User: My target is a helix-turn-helix domain-containing protein from Methylobacterium, possibly just one domain of it, and my binder is an antibody Fv.

Target sequence: MNPRPAPLLNTVAATQSRLGLGRTKVLALVKAQDLEAVKVGRRTLVTEASIERLVDRLPRVGAATTRISK

Starting design: VH: QVQLVQSGGGVVQPRRSLRLSCAASGFTFSDYNMHWVRQAPGKGLEWVAVIGRSGSYQYYADSVKGRFTVSRDNSKNTLYLQMNSLRAEDTSVYYCARANYVLLDGLSFSVHFDTWGQGTLVTVSS VL: QPVLTQPPSASGSPGQRVTISCSGSSSNIGRNYMNWYQQLPGTAPKLLIYSNNKRPSGVPDRFSGSKSGTSASLAISGLQSEDEAVYYCAADENPNSGSVVFGGGTKLTVL

Here is the predicted structure of the unmutated complex.
């Protein structure tokens, strides 16, 4: 019934895979608090909920964005 | 062609609730983040809230956090603002607004409001 | 208190040029573009300038915007009586959150 599993913590590498972004970008998003992260030992883990919220607030290419030109 | 038509305002007593609606037409509603902005009588504009395209992301001004809930129903092309625990200082004209984004670099964007609803007056008075 | 500071009023005669300033701090001017909104009496705000100096379709070219450092300006040339309105500057408050800060507004009177 519920299509979404319980919220999970993701490694930086898993976050890269889910967002299609490089490591430097993911860490910049964590530093900017655009992604929520916790420390477990030495590991930085990104919450699944924050990944979902980030994707939701990003503009859709071609519809809700204006190019700066012309 | 692009339109935002608002409804649901009125006079309410303090600590009561009110729900505002904003009906969208002329564009693909589910492609756009939507915002609420308010203006107290004789005062300037104050940003209130944003909701992401599917409704998973929401962000609120500190002045309304915990009392107001923004939501949307993409099947009805409608944006909502549920206002609970209303106070006299919430008295304002409430505007819904469609966000447009300007790409910077990477995932960085700047937002502006290219379309506004006509405004709905909410008066909170004993 | 708004983070963006505008003079509360401005005035000019028809045909003249008027400039409305908007000052912020480095924290809200960094990666943020400045936008301007016009609010005619009794109406909703209307986007006038976005991305510091871009005009949406339908806005006359006598409206122009600029930004330098922590300051932005809206210039109105060839002032007309219908330009009598309140003008708001606006910028992103937090990077990428979607939150927006508005200036306090400048009431423009056409003499």
């Amino acid at each position: 019934m519920n299509p979404r599993p319980a919220p999970l913590l993701n490694t930086v590498a898993a976050t890269q895979s889910r967002l299609g972004l490089g490591r430097t970008k993911v860490l910049a998003l964590v530093k900017a608090q655009d992604l929520e992260a916790v420390k477990v030992g030495r590991r930085t883990l990104v919450t699944e909920a924050s990944i979902e919220r980030l994707v939701d607030r990003l503009p859709r290419v071609g519809a809700a964005t204006t190019r700066i030109s012309k | 062609q692009v339109q935002l038509v608002q409804s649901g305002g009125g006079v309410v007593q303090p600590r009561r609730s009110l729900r505002l609606s904003c009906a969208a037409s002329g564009f693909t509603f589910s492609d756009y983040n939507m915002h609420w902005v308010r203006q107290a009588p004789g005062k300037g504009l104050e940003w209130v809230a944003v909701i992401g395209r599917s409704g998973s992301y929401q962000y609120y001004a500190d002045s309304v956090k915990g009392r107001f809930t923004v939501s949307r129903d993409n099947s009805k092309n409608t944006l909502y603002l549920q206002m609970n625990s209303l106070r006299a200082e919430d008295t304002s004209v409430y505007y819904c607004a469609r966000a447009n984004y300007v790409l910077l670099d990477g995932l960085s964007f700047s937002v502006h409001f290219d379309t506004w609803g006509q405004g709905t007056l909410v008066t909170v008075s004993s | 208190q708004p983070v963006l500071t505008q003079p509360p009023s401005a005035s000019g005669s028809p045909g003249q040029r008027v400039t409305i300033s908007c000052s912020g701090s480095s924290s809200n001017i960094g990666r943020n573009y400045m936008n301007w909104y016009q609010q005619l009496p009794g109406t909703a705000p209307k986007l006038l300038i976005y991305s510091n100096n871009k005009r949406p379709s339908g806005v006359p070219d006598r409206f122009s915007g600029s930004k330098s450092g922590t300051s932005a300006s809206l210039a109105i040339s060839g002032l007309q009586s219908e330009d009598e309105a309140v003008y708001y500057c606006a910028a992103d408050e937090n990077p990428n959150s979607g939150s927006v800060v508005f200036g306090g507004g400048t009431k423009l009177t056409v003499l």

How does this design sit on the target?

Reply: It has no reliably predicted placement. All structures and binding effects here are computed estimates that only experiments could confirm. Residues are numbered sequentially along each chain, not by an antibody scheme, and each round edits the best design so far, the parent.

User: What do light-chain Y50F and S97Y do?

Reply: The pair comes out ahead in the prediction and becomes the parent. A defined pose emerges, with framework residue F50 against target T66 and I68, and Y97 in CDR-L3 grazing target R57. Shedding the hydroxyl at position 50 may suit that partly nonpolar surface, but neither edit can be credited alone.

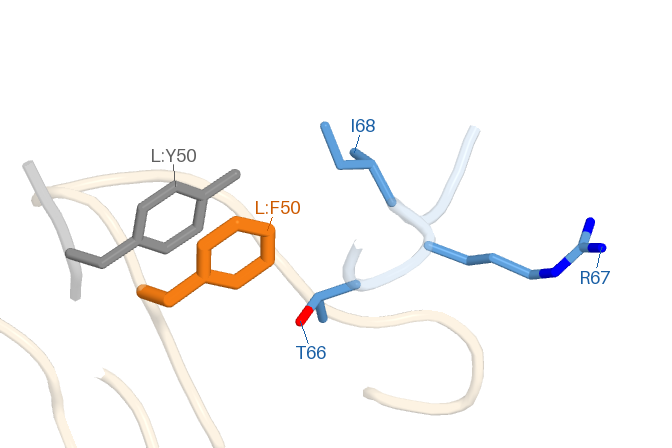
Light-chain Y50F beside target T66, R67 and I68, with the old side chain gray, the new one orange and target residues blue. Each close-up shows one of several predicted models, with close polar atoms joined by dashes; only those that persist from model to model count as bonds in the text.

User: What about heavy-chain L103E and V111E?

Reply: The modelled interaction gets weaker, so the parent stays. Neither CDR-H3 residue has a consistent target contact beforehand, and with two added negative charges the pose becomes uncertain. The contacts do not explain why.

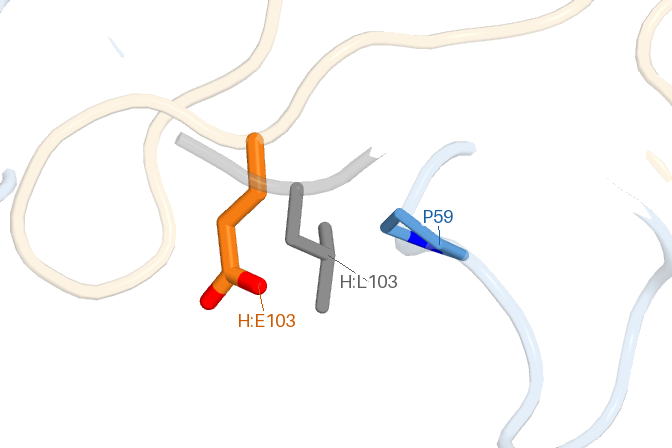
Heavy-chain L103E near target P59.

User: And heavy-chain G52N and D114E with light-chain N96H?

Reply: This round falls far behind in the prediction and is dropped. In the parent, G52 in CDR-H2 brushes target D56, D114 in CDR-H3 brushes target T66, and the backbone of N96 in CDR-L3 hydrogen-bonds to target R57. The variant has no dependable pose. All three side chains grow, so crowding is possible, but no single cause is isolated.

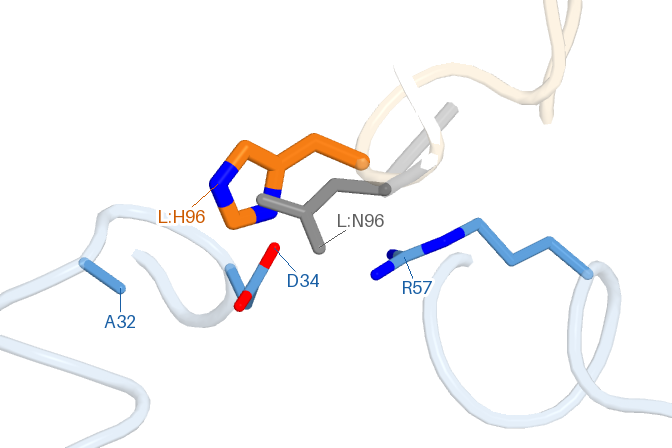
Light-chain N96H laid onto the parent's pose, with target A32, D34 and R57.

User: How does light-chain N96D fare alone?

Reply: It is about level in the prediction and is not kept. Aspartate retains the backbone hydrogen bond to target R57, which needs no particular side chain. It also brings a negative charge near target D34, with no evident net cost.

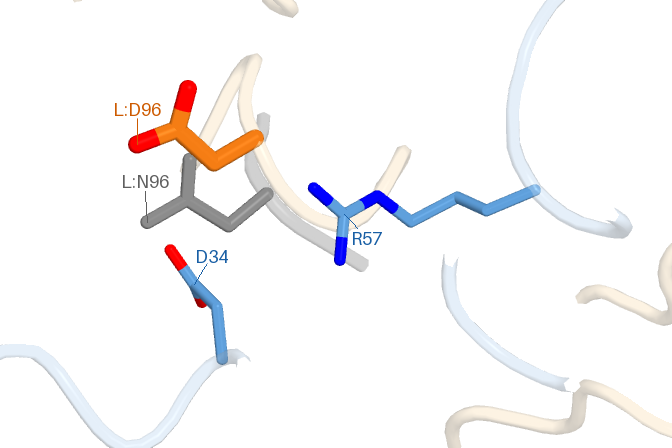
Light-chain N96D with target D34 and R57.

User: What happens with heavy-chain N33E, V111E and D114E?

Reply: They are predicted to stabilize the complex greatly, and all three enter the parent. In CDR-H1, N33 hydrogen-bonds to the backbone of target R57, whereas E33 forms a salt bridge with that arginine. E111 adds a second bridge to it, and E114 turns a glancing contact with target T66 into packing and a hydrogen bond. Elsewhere, heavy-chain S108 gains a hydrogen bond to target D34, while some bonds to target V55, D56 and A64 go.

Pairing two carboxylates with one arginine plausibly drives the gain, though the edits are not separated. V111E and D114E also appear in losing rounds, so their value may depend on their company.

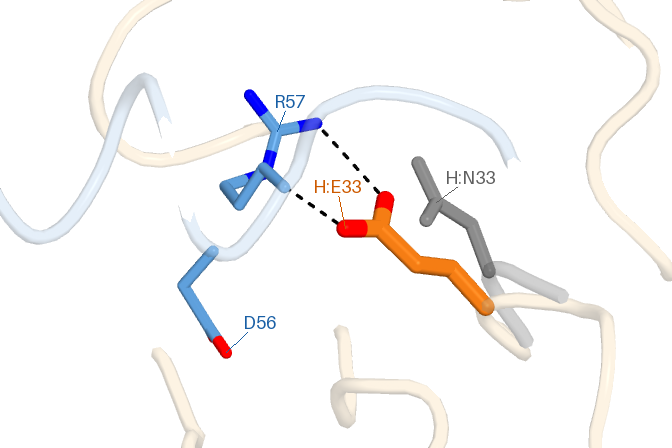
Heavy-chain N33E with target D56 and R57.

User: What does heavy-chain N100S change?

Reply: The modelled interaction is essentially unchanged, and the parent stands. N100 in CDR-H3 only skims target A64, T65 and T66, so the shorter serine probably gives up little by losing touch.

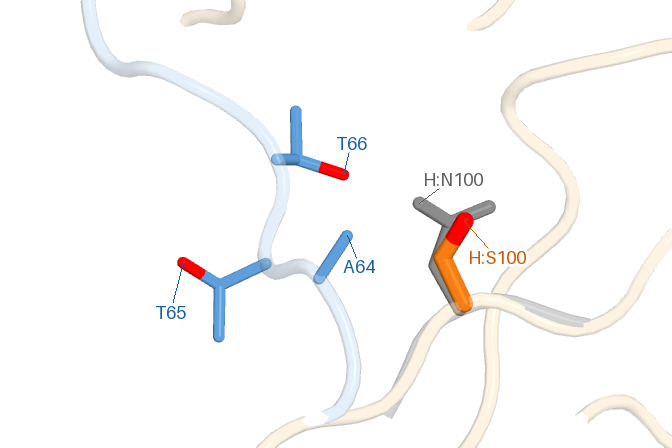
Heavy-chain N100S with target A64, T65 and T66.

User: And light-chain N96S?

Reply: It is predicted to destabilize the complex sharply, so N96 stays. In this parent, the asparagine hydrogen-bonds to target R53 and the backbones of target D34 and S50, and nestles against all three. Serine bonds instead to the backbones of target Q33 and E36. It seems too short to span the original network. The tolerated aspartate has asparagine's reach, although that result comes from an earlier parent.

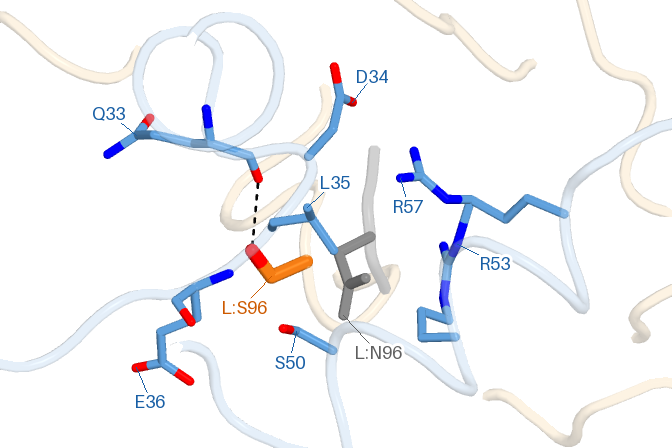
Light-chain N96S with target Q33, D34, E36, S50 and R53.

User: What about heavy-chain Y57E with light-chain I29V?

Reply: The prediction hardly moves, and neither is kept. Y57 in CDR-H2 lies against target R53 and R57, while glutamate finds no lasting partner despite those positive charges. Position 29 in CDR-L1 has no steady contact either way. The tyrosine's packing may be dispensable, or offset by a new bond from light-chain R31 to the backbone of target A32.

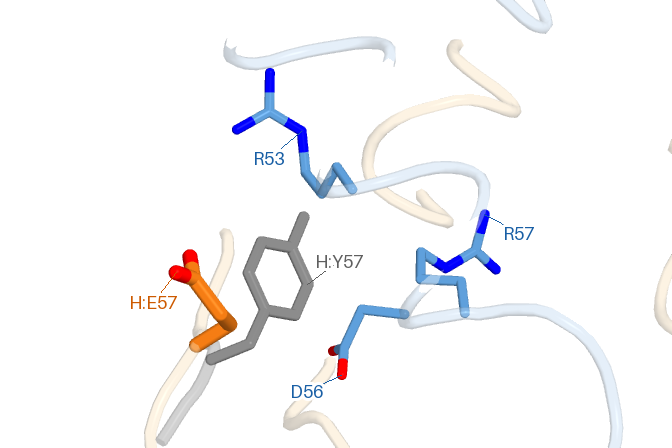
Heavy-chain Y57E with target R53, D56 and R57.

User: How about heavy-chain G106Q and S108P with light-chain Y97Q?

Reply: The trio comes out behind in the prediction and is set aside. In CDR-H3, Q106 loses glycine's faint contacts with target L21, K25 and L29, and P108 trades serine's hydrogen bond to target D34 for contact with target A32. Light-chain Y97 packs against and hydrogen-bonds to target E36 and R53, which glutamine merely grazes. The lost polar contacts are a likely cost.

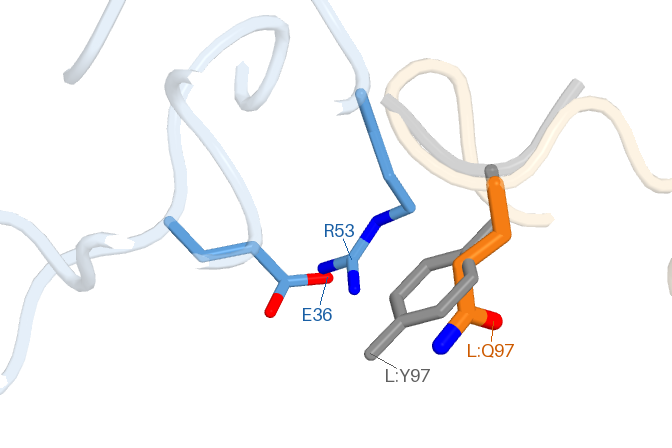
Light-chain Y97Q with target E36 and R53.

User: What do heavy-chain S108L and light-chain S57A do?

Reply: The modelled interaction gets much weaker, and the parent holds. Leucine rests on target L29 but cannot replace serine's hydrogen bond to target D34, and heavy-chain Y32 and Y101 lose packing on target A64 and A63. In CDR-L2, A57 keeps serine's contacts with target R67. Suspicion therefore falls on position 108, without proof.

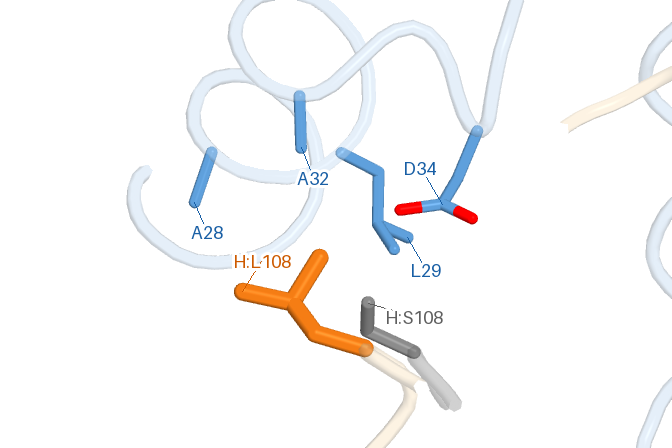
Heavy-chain S108L with target A28, L29, A32 and D34.

User: And light-chain F50S with P95Y?

Reply: The pair lands far behind in the prediction and is discarded. In the parent, F50 covers target T66 and I68, while P95 in CDR-L3 sits against target Q33 and bonds through its backbone to target R57. The variant cannot be placed reliably. Removing one ring, adding a bulky one elsewhere, or both could be responsible.

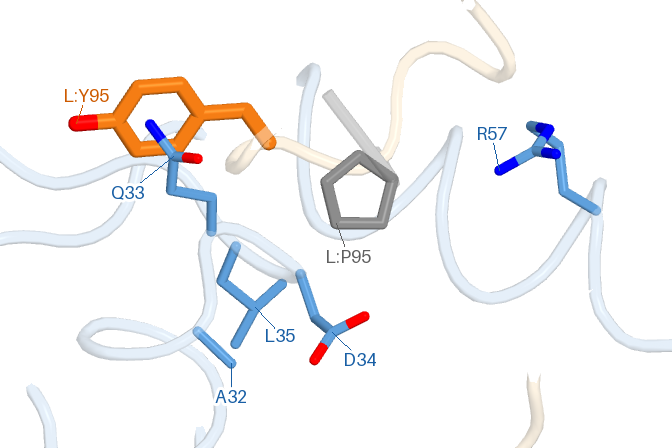
Light-chain P95Y laid onto the parent's pose, with target Q33, D34 and R57.

User: What about heavy-chain Y101L with light-chain N96T?

Reply: They are predicted to destabilize the complex severely, so neither carries forward. Y101 in CDR-H3 lies on target P59 and A63, whereas leucine only brushes target R67 and I68. T96 loses asparagine's bonds to the backbones of target D34 and S50. The pose shifts, and heavy-chain E33 leaves target R57 for target R53, ending up near the like charge of target D56. Either edit might cause that slip.

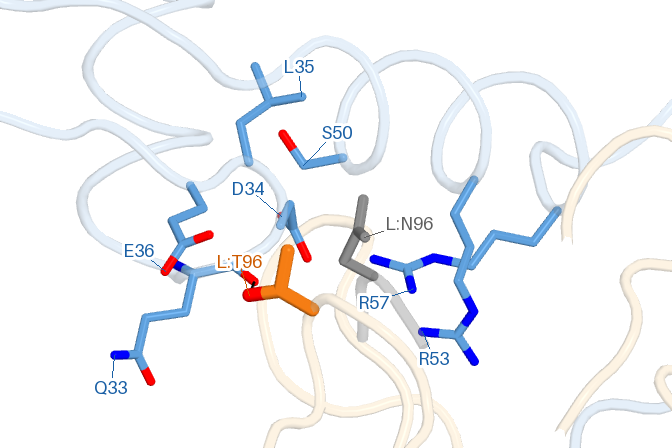
Light-chain N96T with target Q33, D34, L35, E36, S50 and R53.

User: How do heavy-chain L103E and light-chain P95R fare?

Reply: This round comes out behind in the prediction, leaving the parent in place. E103 exchanges leucine's packing on target P59 for a salt bridge with target R67 and backbone bonds to target T66 and I68. R95 exchanges proline's contact with target Q33 for a salt bridge with target D34. The new bridges may not repay the lost packing, which includes heavy-chain F109 on target R57.

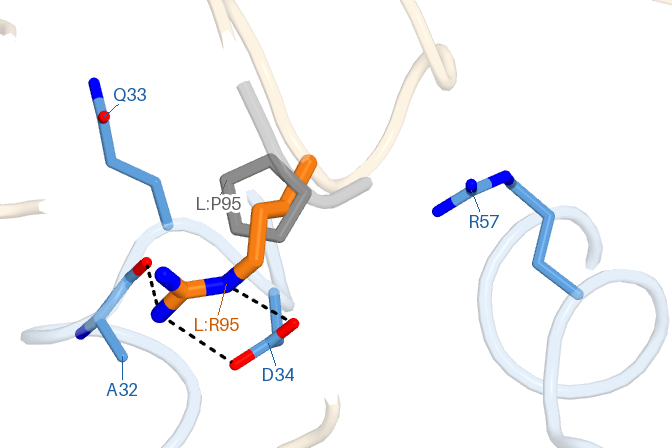
Light-chain P95R with target A32, Q33, D34 and R57.

User: What does heavy-chain F109D do?

Reply: The modelled interaction gets far weaker, so F109 stays. This CDR-H3 ring lies across target R57, L58 and P59, and with aspartate no clear pose remains. A small charged group probably cannot replace that broad nonpolar surface, even beside an arginine.

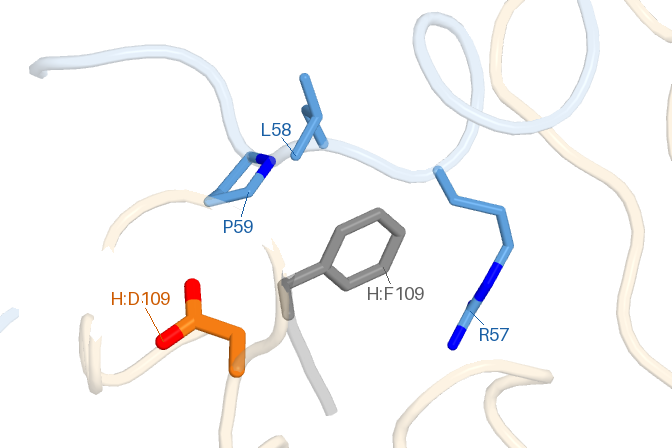
Heavy-chain F109D with target R57, L58 and P59.

User: And heavy-chain D105E and E114D with light-chain R55L?

Reply: The prediction puts them far behind, and all are dropped. D105 in CDR-H3 loses its salt bridge with target K25, position 114 its hydrogen bond and packing with target T66, and R55 in CDR-L2 its backbone bond with target S69. Both acidic edits preserve charge, which suggests length matters, though the light-chain edit may share the blame.

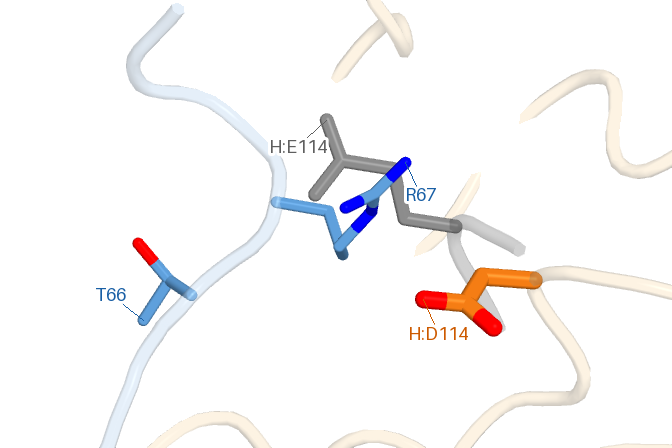
Heavy-chain E114D with target T66 and R67.

User: What about light-chain Y97P?

Reply: Proline is predicted to destabilize the complex greatly and is not kept. The edit removes the ring and hydroxyl that engage target E36 and R53, and the pose becomes uncertain. Proline may also distort the loop.

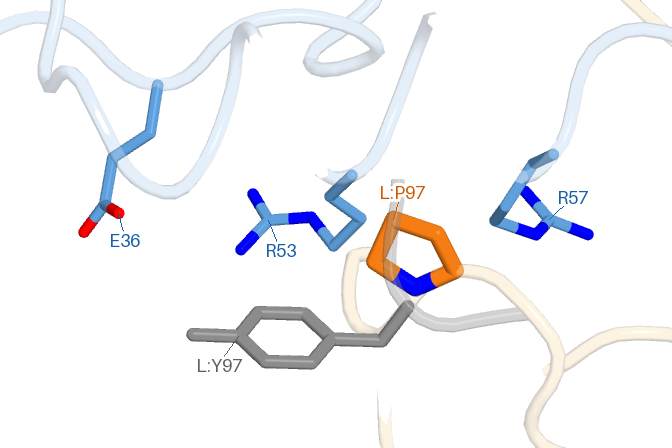
Light-chain Y97P with target E36, R53 and R57.

User: And heavy-chain R53Y?

Reply: The modelled interaction gets stronger, making this the parent. The CDR-H2 arginine hydrogen-bonds to the backbones of target D56 and L58, but holds its positive charge close to target R60. Tyrosine bonds to the backbones of target R57 and L58 and packs against both, as well as target R60. It likely helps by relieving repulsion while broadening contact.

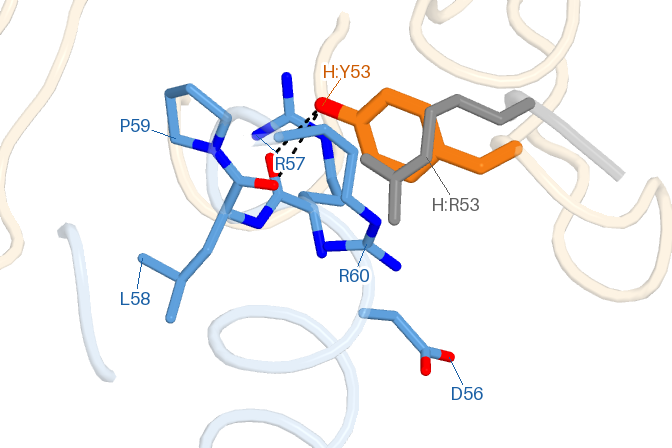
Heavy-chain R53Y with target D56, R57, L58, P59 and R60.

User: What does light-chain P95R do alone?

Reply: It roughly ties with the parent in the prediction, so proline stays. Arginine keeps the backbone bond to target R57 and again swaps contact with target Q33 for a salt bridge with target D34, apparently an even trade. This points toward heavy-chain L103E as the liability in their earlier pairing, although the parent differs.

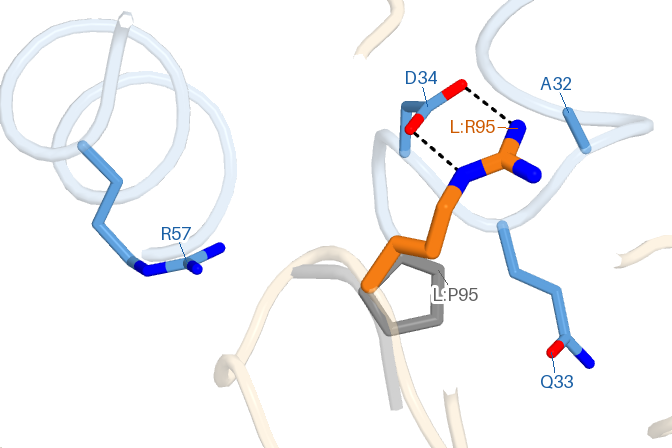
Light-chain P95R beside target A32, Q33, D34 and R57.

User: Which design is best overall?

Reply: The one carrying heavy-chain N33E, R53Y, V111E and D114E with light-chain Y50F and S97Y. It comes out far ahead of the start in the prediction, with moderate confidence in its modelled interface.

Final design: VH: QVQLVQSGGGVVQPRRSLRLSCAASGFTFSDYEMHWVRQAPGKGLEWVAVIGYSGSYQYYADSVKGRFTVSRDNSKNTLYLQMNSLRAEDTSVYYCARANYVLLDGLSFSEHFETWGQGTLVTVSS VL: QPVLTQPPSASGSPGQRVTISCSGSSSNIGRNYMNWYQQLPGTAPKLLIFSNNKRPSGVPDRFSGSKSGTSASLAISGLQSEDEAVYYCAADENPNYGSVVFGGGTKLTVL

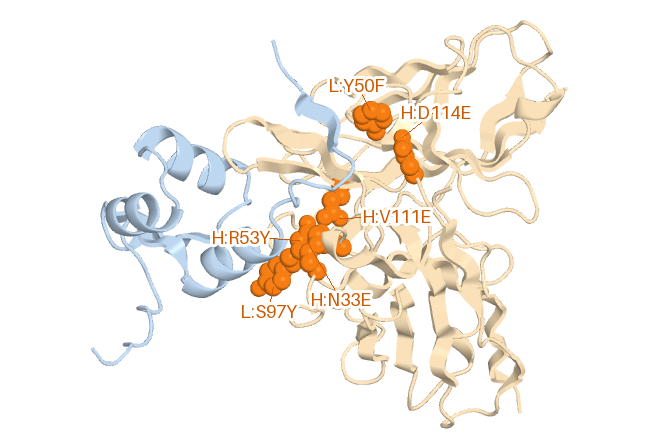
The whole final complex, with the target pale blue, the binder pale orange and side chains that differ from the start as orange spheres.

User: What does this target want from a binder?

Reply: The predictions favor an interface centred on target R57, with glutamates at heavy-chain 33 and 111 meeting its charge. Around it they favor aromatic heavy-chain Y53, Y101 and F109 along target R57 to A63, with heavy-chain L103 on target P59 and heavy-chain L107 against a cluster of target leucines.

The polar contacts appear to need a particular reach: light-chain N96 for target D34, S50 and R53, light-chain Y97 for target E36 and R53, heavy-chain S108 for target D34, and heavy-chain D105 for target K25. Light-chain F50 supplies a ring against target T66.

The predictions disfavor positive charge beside target R60, acids in place of the nonpolar residues on target P59, a shorter side chain at light-chain 96, and loss of the ring at light-chain 97. They give little reason to trade existing packing for an extra salt bridge.